Designing a nanobody against a peptidylprolyl isomerase

How can a binder grip a surface that is part oily and part polar? On the peptidylprolyl isomerase from Diacronema lutheri, the site in question sets aromatic and aliphatic side chains among charged groups and a glycine-rich loop. A nanobody has to cover the nonpolar patches while replacing the hydrogen bonds that the polar groups give up when water leaves.

The target sequence, which may be one domain of the protein: MGEDTAAAAPAAEPPGGGVTHEIVRPGNGVTRPRVGSLVTVHYVGTLRSSGKTFDTSRTAGKKPISFRIGEDQVIRGCEIGVLRMSLGERALLTIPSRLGYGDAGGGGGIVPPNADLVFDVELLEIEGRSVAAIGRYEAEVRKWATTKLDAFDADDKFRAKRLREHGTRDGYAAFLDAKVREKLSAVPMHKVGGA

The starting nanobody: QVQLVESGGGLVQPGGSLRLSCVASGFTIRGYGMNWFRQAPGKEREFVAGVLKGFSNGYYADSVKGRFTVSRDDAKNTVYLQMNSLKPEDTGVYYCKRDNYYNQPPLWGQGTQVTVSS

A model of the two together, with the target as the first chain:
């Protein structure tokens, strides 16, 4: 009795992770999860060969799911795919069986052995923050920077201090721009921003 | 080493309820699909219910849909089978099974007896 080459899958490492990623609706382009991030998604999982749905969070009475990336809480293909997404994005992830349910399949045959999968995933939250919450944060950070420049222009004592620190008004403005970019590129791993 | 231990079986009247537990040791169930099978005397083991890795939906044999609920508690490393509206046809030894991936051998528990009888 031989294990056949189809089961031996000598196809080595999937190149570049092996998950195909097609954006259905772009996210915000700036807020991305990392390994260790708690994410909340809606999903529809289908068998690639037939299009048959085997699992979904989108039926009546069900809620989005949350999982922490890198803790083996979902199939590896979903972790790889979600790491490429930004907040608010909806994407189709085509996942080879090696990164899904493998040669065993699952669910008493609902996912057959060696099934390739398509997951329609919507990234709703990262660390409990939605697109709306991040957008409000961005507005607050940019207003903070504007307020600092306004103070520079209006307050002689404040201006003198910032000139000593940054050289010129343009130097201070550049510093503020860098801080804005810094604040917006960070993903809060542990909590809400604030305090 | 690695093992699955079922509990919660017993004798129950038709229409009654039981809750089975399957506790895993030597590995974490988080990385696996987990299933319940049953075997009546003189019959083959049959799939009853299962959960896939990564998501909470249960999958059921037609004979138990609407009556049984499978769930997993990854923090307690335990899978449950809630059995309601039990019928004499549900009598058998109930086994917990871990899905096996690639060349892993299958892992079964020792089973727990469920008897539905007036």
């Amino acid at each position: 009795m031989g294990e056949d080459t189809a089961a031996a899958a000598p196809a080595a490492e999937p190149p570049g992770g092996g998950v195909t990623h097609e954006i259905v609706r772009p996210g915000n382009g700036v807020t991305r999860p990392r390994v260790g991030s708690l994410v909340t998604v809606h999903y529809v999982g289908t068998l690639r060969s037939s299009g048959k749905t085997f699992d979904t969070s989108r039926t009546a009475g069900k809620k989005p799911i949350s999982f922490r990336i890198g803790e083996d809480q979902v199939i590896r293909g979903c972790e790889i795919g979600v790491l490429r997404m930004s907040l608010g994005e909806r994407a189709l992830l085509t996942i080879p069986s090696r990164l899904g349910y493998g040669d065993a399949g699952g669910g008493g045959g609902i996912v057959p052995p060696n099934a390739d999968l398509v997951f329609d995933v919507e990234l709703l939250e990262i660390e409990g923050r939605s697109v709306a919450a991040i957008g409000r944060y961005e507005a607050e950070v940019r207003k903070w920077a504007t307020t600092k420049l306004d103070a520079f222009d209006a307050d002689d004592k404040f201006r003198a201090k910032r000139l000593r620190e940054h050289g010129t008004r343009d130097g201070y403005a550049a510093f503020l721009d860098a801080k804005v970019r810094e604040k917006l590129s960070a993903v809060p791993m542990h909590k809400v921003g604030g305090a | 080493q690695v093992q699955l231990v079922e509990s919660g079986g017993g004798l129950v009247q038709p229409g009654g309820s039981l809750r089975l537990s399957c506790v895993a040791s030597g590995f974490t169930i988080r990385g696996y699909g987990m299933n319940w099978f049953r075997q009546a005397p003189g019959k083959e083991r049959e799939f009853v219910a299962g959960v896939l890795k990564g998501f909470s939906n249960g999958y059921y044999a037609d004979s138990v849909k609407g009556r049984f609920t499978v769930s997993r508690d990854d923090a307690k490393n335990t899978v449950y089978l809630q059995m309601n509206s039990l019928k004499p046809e549900d009598t058998g030894v109930y086994y917990c099974k871990r899905d096996n991936y690639y060349n892993q051998p299958p892992l079964w528990g020792q089973g727990t007896q469920v008897t539905v009888s007036s």

Residues are numbered sequentially along each chain, without an antibody numbering scheme. Every structure and every change in binding described here comes from computation, not from experiment. All mutations are in the nanobody, and each mutant is compared with the working design, the best one up to that point.

1. What does I29V, in CDR1, do to the starting design? It is predicted to strengthen binding. Neither Ile29 nor the slightly smaller Val29 keeps up a contact with the target, but the neighbouring Arg30 gains a hydrogen bond to the backbone of target Ser66. The effect may therefore be indirect, through the way the loop settles. This mutant becomes the working design.

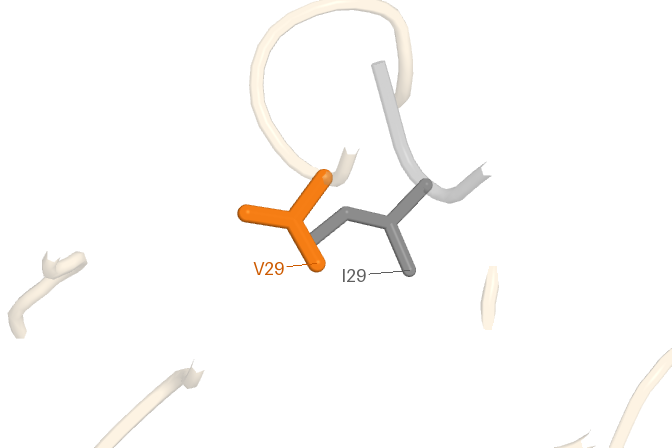
I29V, with the old side chain in gray and the new one in orange; target residues are blue in the close-ups, though none is near enough to be drawn here. Throughout, dashed lines are the polar contacts of just the one model drawn; some don't hold up in repeat predictions, and the text doesn't count them.

2. How does R30S, next door in CDR1, fare? Predicted affinity decreases. Arg30 reaches the backbone of target Ser66, whereas Ser30 only grazes target Asp72. Serine can also donate a hydrogen bond, but it is probably too short to span this gap. Arg30 stays.

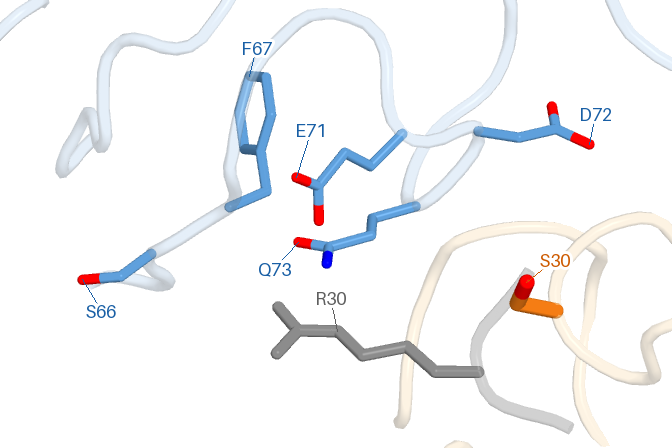
R30S beside target Ser66, Asp72 and Gln73.

3. What follows from N100K + P106A, both in CDR3? The pair is expected to enhance affinity. Asn100 merely brushes target Ala104, while Lys100 forms a salt bridge with target Asp103. Binder position 106 has no lasting contact as either proline or alanine. Elsewhere, the binder's Leu52 gains packing against target Ile110, and its Lys53 and Tyr102 pick up hydrogen bonds to the backbones of target Asp72 and Arg98, respectively. The new charge pair is a plausible cause, but removing a proline can also reshape a loop, so neither mutation can take sole credit. Both are carried forward.

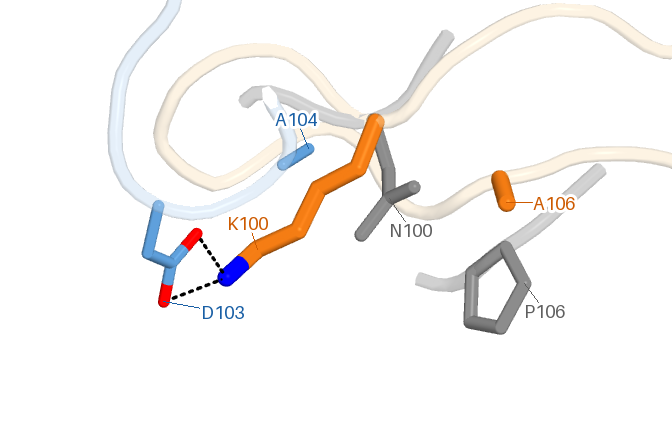
N100K + P106A, with target Asp103 and Ala104.

4. What happens with F55G in CDR2? The modelled interface improves. The binder's Phe55 lies against target Tyr43, Asp55, Ile65 and Phe119, and Gly55 keeps only a faint touch on Tyr43 and Asp55. Binder Asn57 also stops packing against Asp55. In exchange, binder Ser56 now hydrogen-bonds to Tyr43 through both backbone and side chain, and Arg30 gains a hydrogen bond to target Gln73. Removing the ring seems to let the loop adopt a shape whose polar contacts outweigh the lost packing. Gly55 joins the working design.

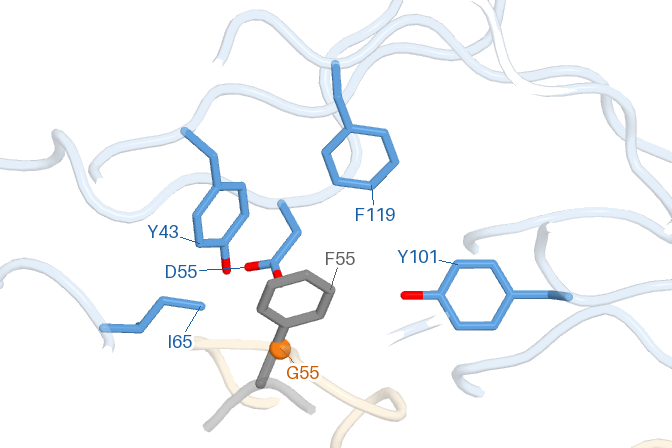
F55G among target Tyr43, Asp55, Ile65 and Phe119.

5. What is the effect of L52R + K100R, in CDR2 and CDR3? The mutant underperforms badly in silico, and no reliable bound arrangement emerges. In the working design, Leu52 nestles among target Phe54, Tyr101, Gly106, Gly107, Ile110 and Val111, and Lys100 pairs with target Asp103. Putting a charge into that largely nonpolar pocket looks more disruptive than trading one cation for another, although the mutations are not tested separately. Neither is kept.

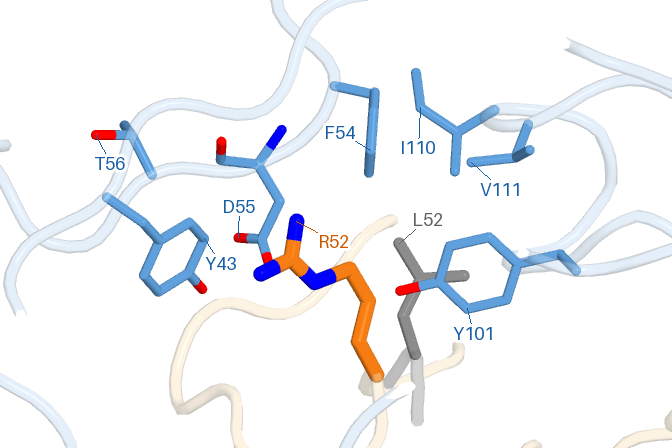
L52R laid onto the earlier design's pose, near target Phe54, Tyr101, Ile110 and Val111.

6. How does the design respond to Y102T in CDR3? Predicted affinity is essentially unchanged. The binder's Tyr102 rests on target Arg76 and hydrogen-bonds to the backbone of target Arg98, while Thr102 makes no persistent contact. Those interactions appear to be dispensable, at least when a small polar residue takes over. With nothing gained, Tyr102 remains.

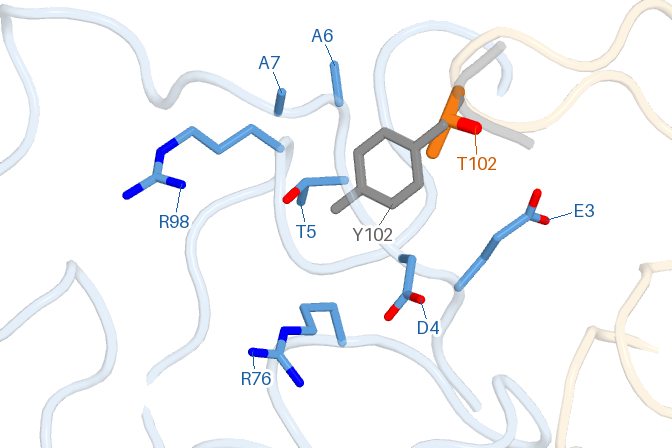
Y102T near target Arg76, Arg98 and residues of the target's N-terminal stretch.

7. What comes of R30S + N57S, in CDR1 and CDR2? Together they are predicted to weaken binding sharply. Ser30 loses the arginine's hold on target Ser66 and Gln73, and only skims Asp72 and Gln73. Asn57 hydrogen-bonds to target Asp55 and the Thr56 backbone, while Ser57 bonds to Asp55 and Lys62. Binder Ser56 gains hydrogen bonds to Asp55 and Thr56, and Tyr102 gains packing on target Arg98, but Leu52, Lys53 and Tyr59 of the binder each give up a contact. Since R30S is unfavourable alone, it probably contributes here; the share due to N57S is unknown. The working design stands.

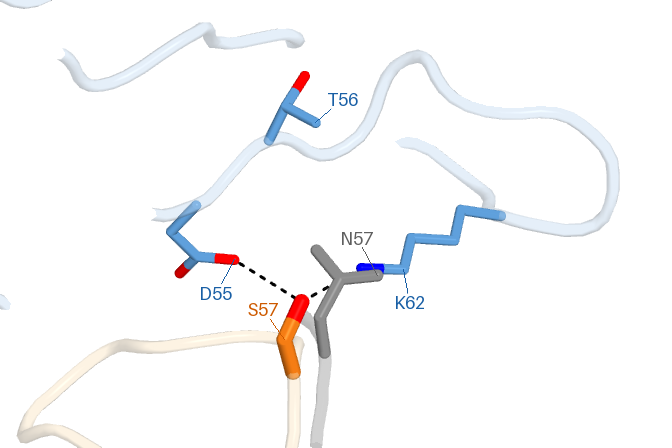
The N57S mutation beside target Asp55, Thr56 and Lys62.

8. Where does G54D, in CDR2, lead? Predicted affinity drops steeply, and the complex cannot be modelled with confidence. The binder's Gly54 sits in light contact with target Tyr43, Asp55, Ile65, Gln73 and Val74. There may be little room for a side chain, or the loop may need a backbone shape that glycine adopts most easily. Nearby target carboxylates could add to the cost for aspartate. Gly54 is retained.

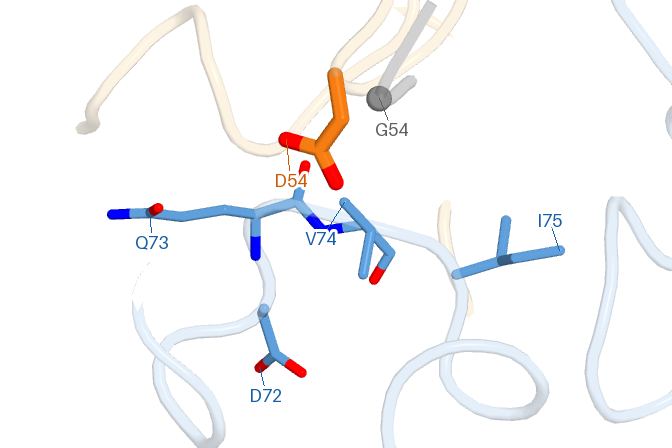
G54D laid onto the earlier design's pose, with target Asp72, Gln73, Val74 and Ile75.

9. What does Y102F do in CDR3? It is expected to reduce affinity greatly. Phe102 lies against target Arg98, in place of the tyrosine's packing on Arg76 and hydrogen bond to the Arg98 backbone. Binder Arg30 also loses its bond to target Gln73, and Leu52 its contact with target Ile110. The missing hydrogen bond at position 102 cannot be the whole explanation, because Thr102 lacks it too at no evident cost. A purely nonpolar group may suit these arginine-flanked surroundings poorly. The mutation is dropped.

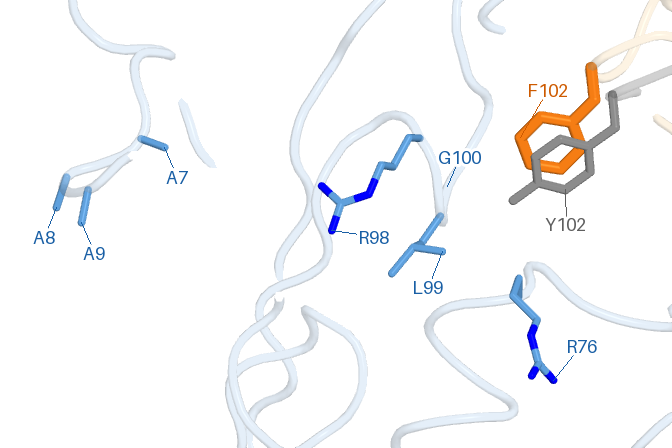
Y102F with target Arg76, Arg98, Leu99 and Gly100.

10. How does D99L, also in CDR3, compare with the working design? It underperforms by a wide margin in silico, with no dependable placement on the target. The binder's Asp99 makes only glancing contact with target Gly106 and Gly107, so the contacts do not account for so large a change. The aspartate may help to shape CDR3, or leucine may fit poorly against the glycine-rich loop. Asp99 stays.

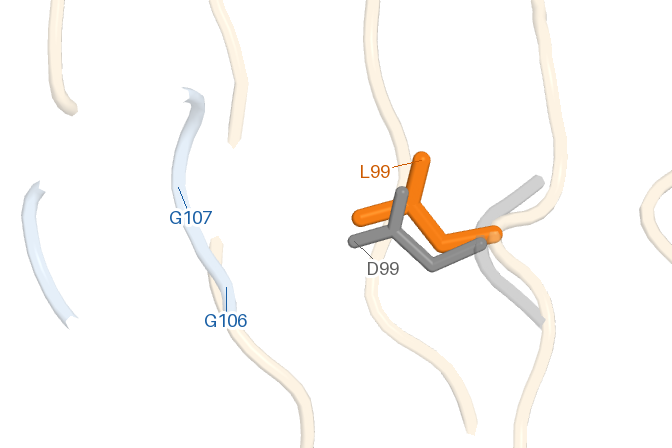
D99L next to target Gly106 and Gly107.

11. What is the result of Y102M? The modelled interface deteriorates severely. Met102 hardly reaches target Arg98 and reproduces neither the tyrosine's hydrogen bond nor its packing on Arg76. Farther off, binder Arg30 loses its bonds to target Ser66 and Gln73, and Tyr59 its bond to target Asp55. Tyrosine and threonine, both bearing a hydroxyl, are tolerated here, while phenylalanine and methionine are not. That suggests polarity matters more than size, though the contacts do not show why. Tyr102 is kept.

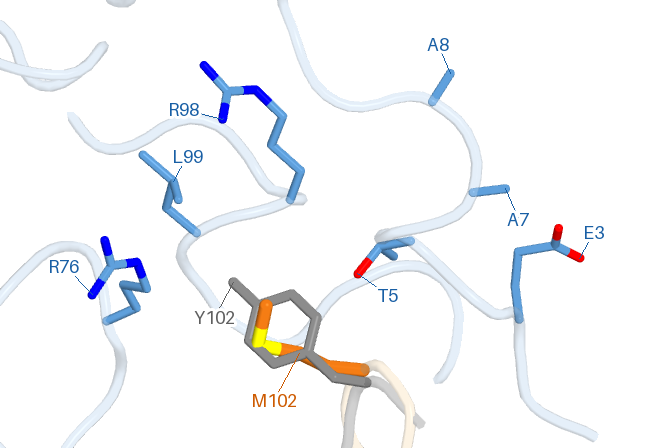
Y102M near target Arg76, Arg98 and Leu99.

12. What about Y101E in CDR3? The mutant performs about as well as the working design in silico. The binder's Tyr101 only brushes target Asp72, Val74, Ile75, Arg76 and Gly100. Glu101 brings a negative charge close to Asp72, and hydrogen bonds from binder Arg30, Lys53 and Tyr102 are lost. These changes look unfavourable, so the contacts leave the neutral result unexplained, although the ring evidently offers little direct grip. The working design is unchanged.

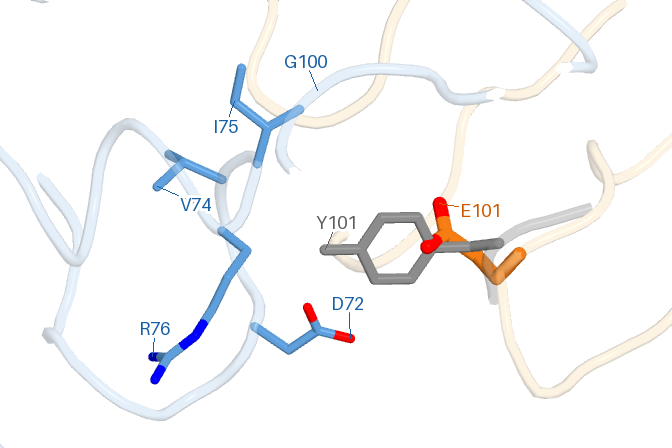
Y101E with target Asp72, Val74, Ile75, Arg76 and Gly100.

13. How does G54Y + Y101N, in CDR2 and CDR3, turn out? The combination is predicted to weaken binding greatly. Where glycine makes only light contact, Tyr54 hydrogen-bonds to target Asp72 and presses on Asp72, Gln73, Val74 and Ile75. Asn101 loses even the tyrosine's faint contacts. Binder Lys100 gains packing on target Ala104, but Arg30 loses its bonds to target Ser66 and Gln73, and Lys53 comes away from target Ile75. The new ring may win its contacts by displacing its neighbours, which would fit the G54D result, but Y101N could also contribute. Neither mutation is adopted.

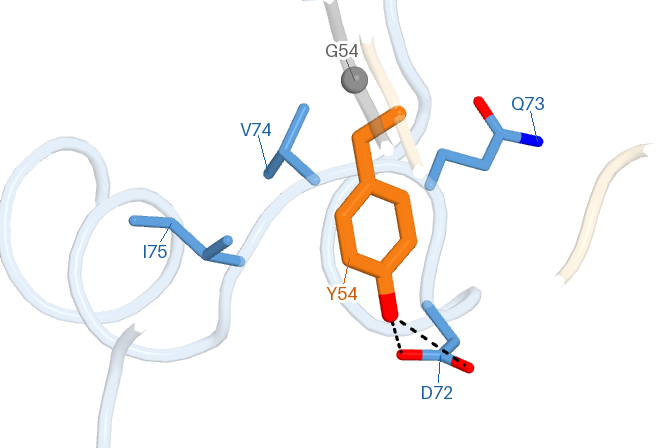
The G54Y mutation against target Asp72, Gln73, Val74 and Ile75.

14. What does G54R bring to CDR2? Predicted affinity falls a long way, and the model finds no convincing bound position. Arginine replaces a glycine that lies close to target Ile65, Gln73 and Val74. Negative and positive side chains now both fare badly here, as does the mutant with an aromatic one, which points to space or backbone geometry more than to charge. Gly54 remains.

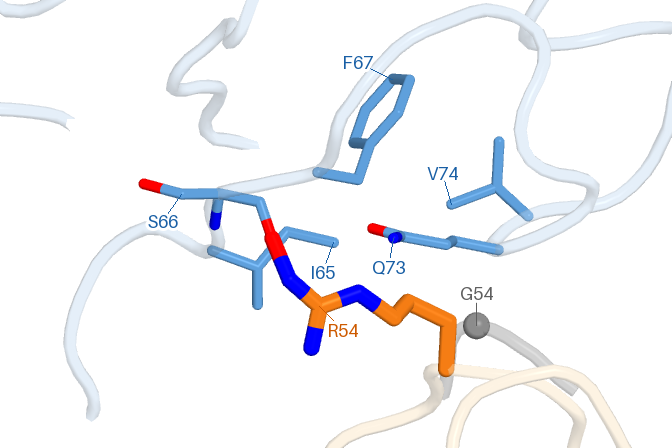
G54R laid onto the earlier design's pose, near target Ile65, Ser66, Phe67, Gln73 and Val74.

15. What is the outcome of G55M in CDR2? It is expected to reduce affinity. Unlike glycine, Met55 packs against target Tyr43, Asp55 and Phe119, and binder Asn57 and Lys100 gain packing on target Asp55 and Ala104, respectively. However, binder Ser56 loses its hydrogen bonds to Tyr43 and Asp55. This mirrors F55G: a bulky residue at binder position 55 seems to buy packing at the expense of the polar contacts next door. Gly55 is retained.

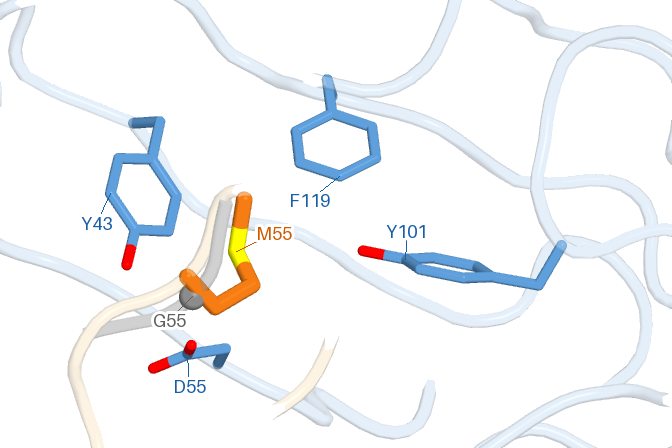
G55M among target Tyr43, Asp55, Tyr101 and Phe119.

The best design overall is the fourth mutant, which carries I29V + F55G + N100K + P106A. It far outperforms the starting design in silico, and its interface is modelled with confidence.

Its sequence: QVQLVESGGGLVQPGGSLRLSCVASGFTVRGYGMNWFRQAPGKEREFVAGVLKGGSNGYYADSVKGRFTVSRDDAKNTVYLQMNSLKPEDTGVYYCKRDKYYNQPALWGQGTQVTVSS

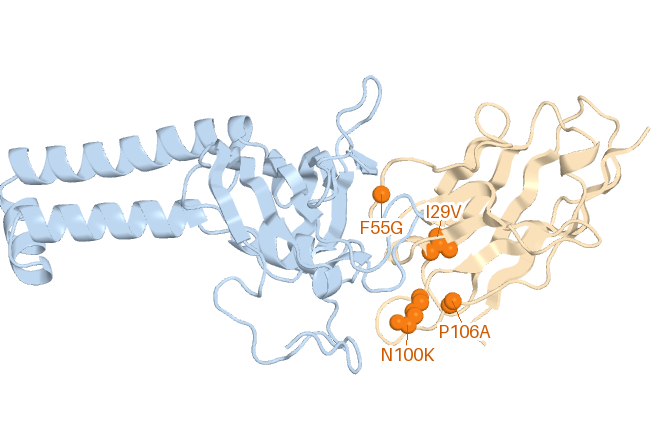
The whole final complex, with the target in pale blue, the binder in pale orange and the side chains that differ from the start as orange spheres.

The predictions favour a binder whose interface is carried mainly by CDR2. Nonpolar Leu52 fills the pocket formed by target Phe54, Tyr101, Ile110 and Val111, while framework Phe47 covers target Gly107 and Gly108. Around them, Lys53 bonds to the target at Asp72 and Tyr101, and Ser56, Asn57 and Tyr59 form a polar network with target Tyr43, Phe54, Asp55, Thr56 and Lys62. Glycine is preferred at binder positions 54 and 55, apparently because it lets this loop sit properly.

Beyond CDR2, the predictions favour a long hydrogen-bond donor, arginine, at binder position 30 to reach target Ser66 and Gln73, with valine beside it at 29. Lysine at 100 pairs with target Asp103, though its benefit is seen only together with Ala106. Aspartate is preferred to leucine at 99, tyrosine or threonine serves at 102, and position 101 accepts glutamate as well as tyrosine. The changes to avoid are a side chain at 54, bulk at 55, a short residue at 30, a purely nonpolar one at 99 or 102, and probably a charge at 52. On this target, extra packing is a poor bargain in the models when it costs the surrounding hydrogen bonds.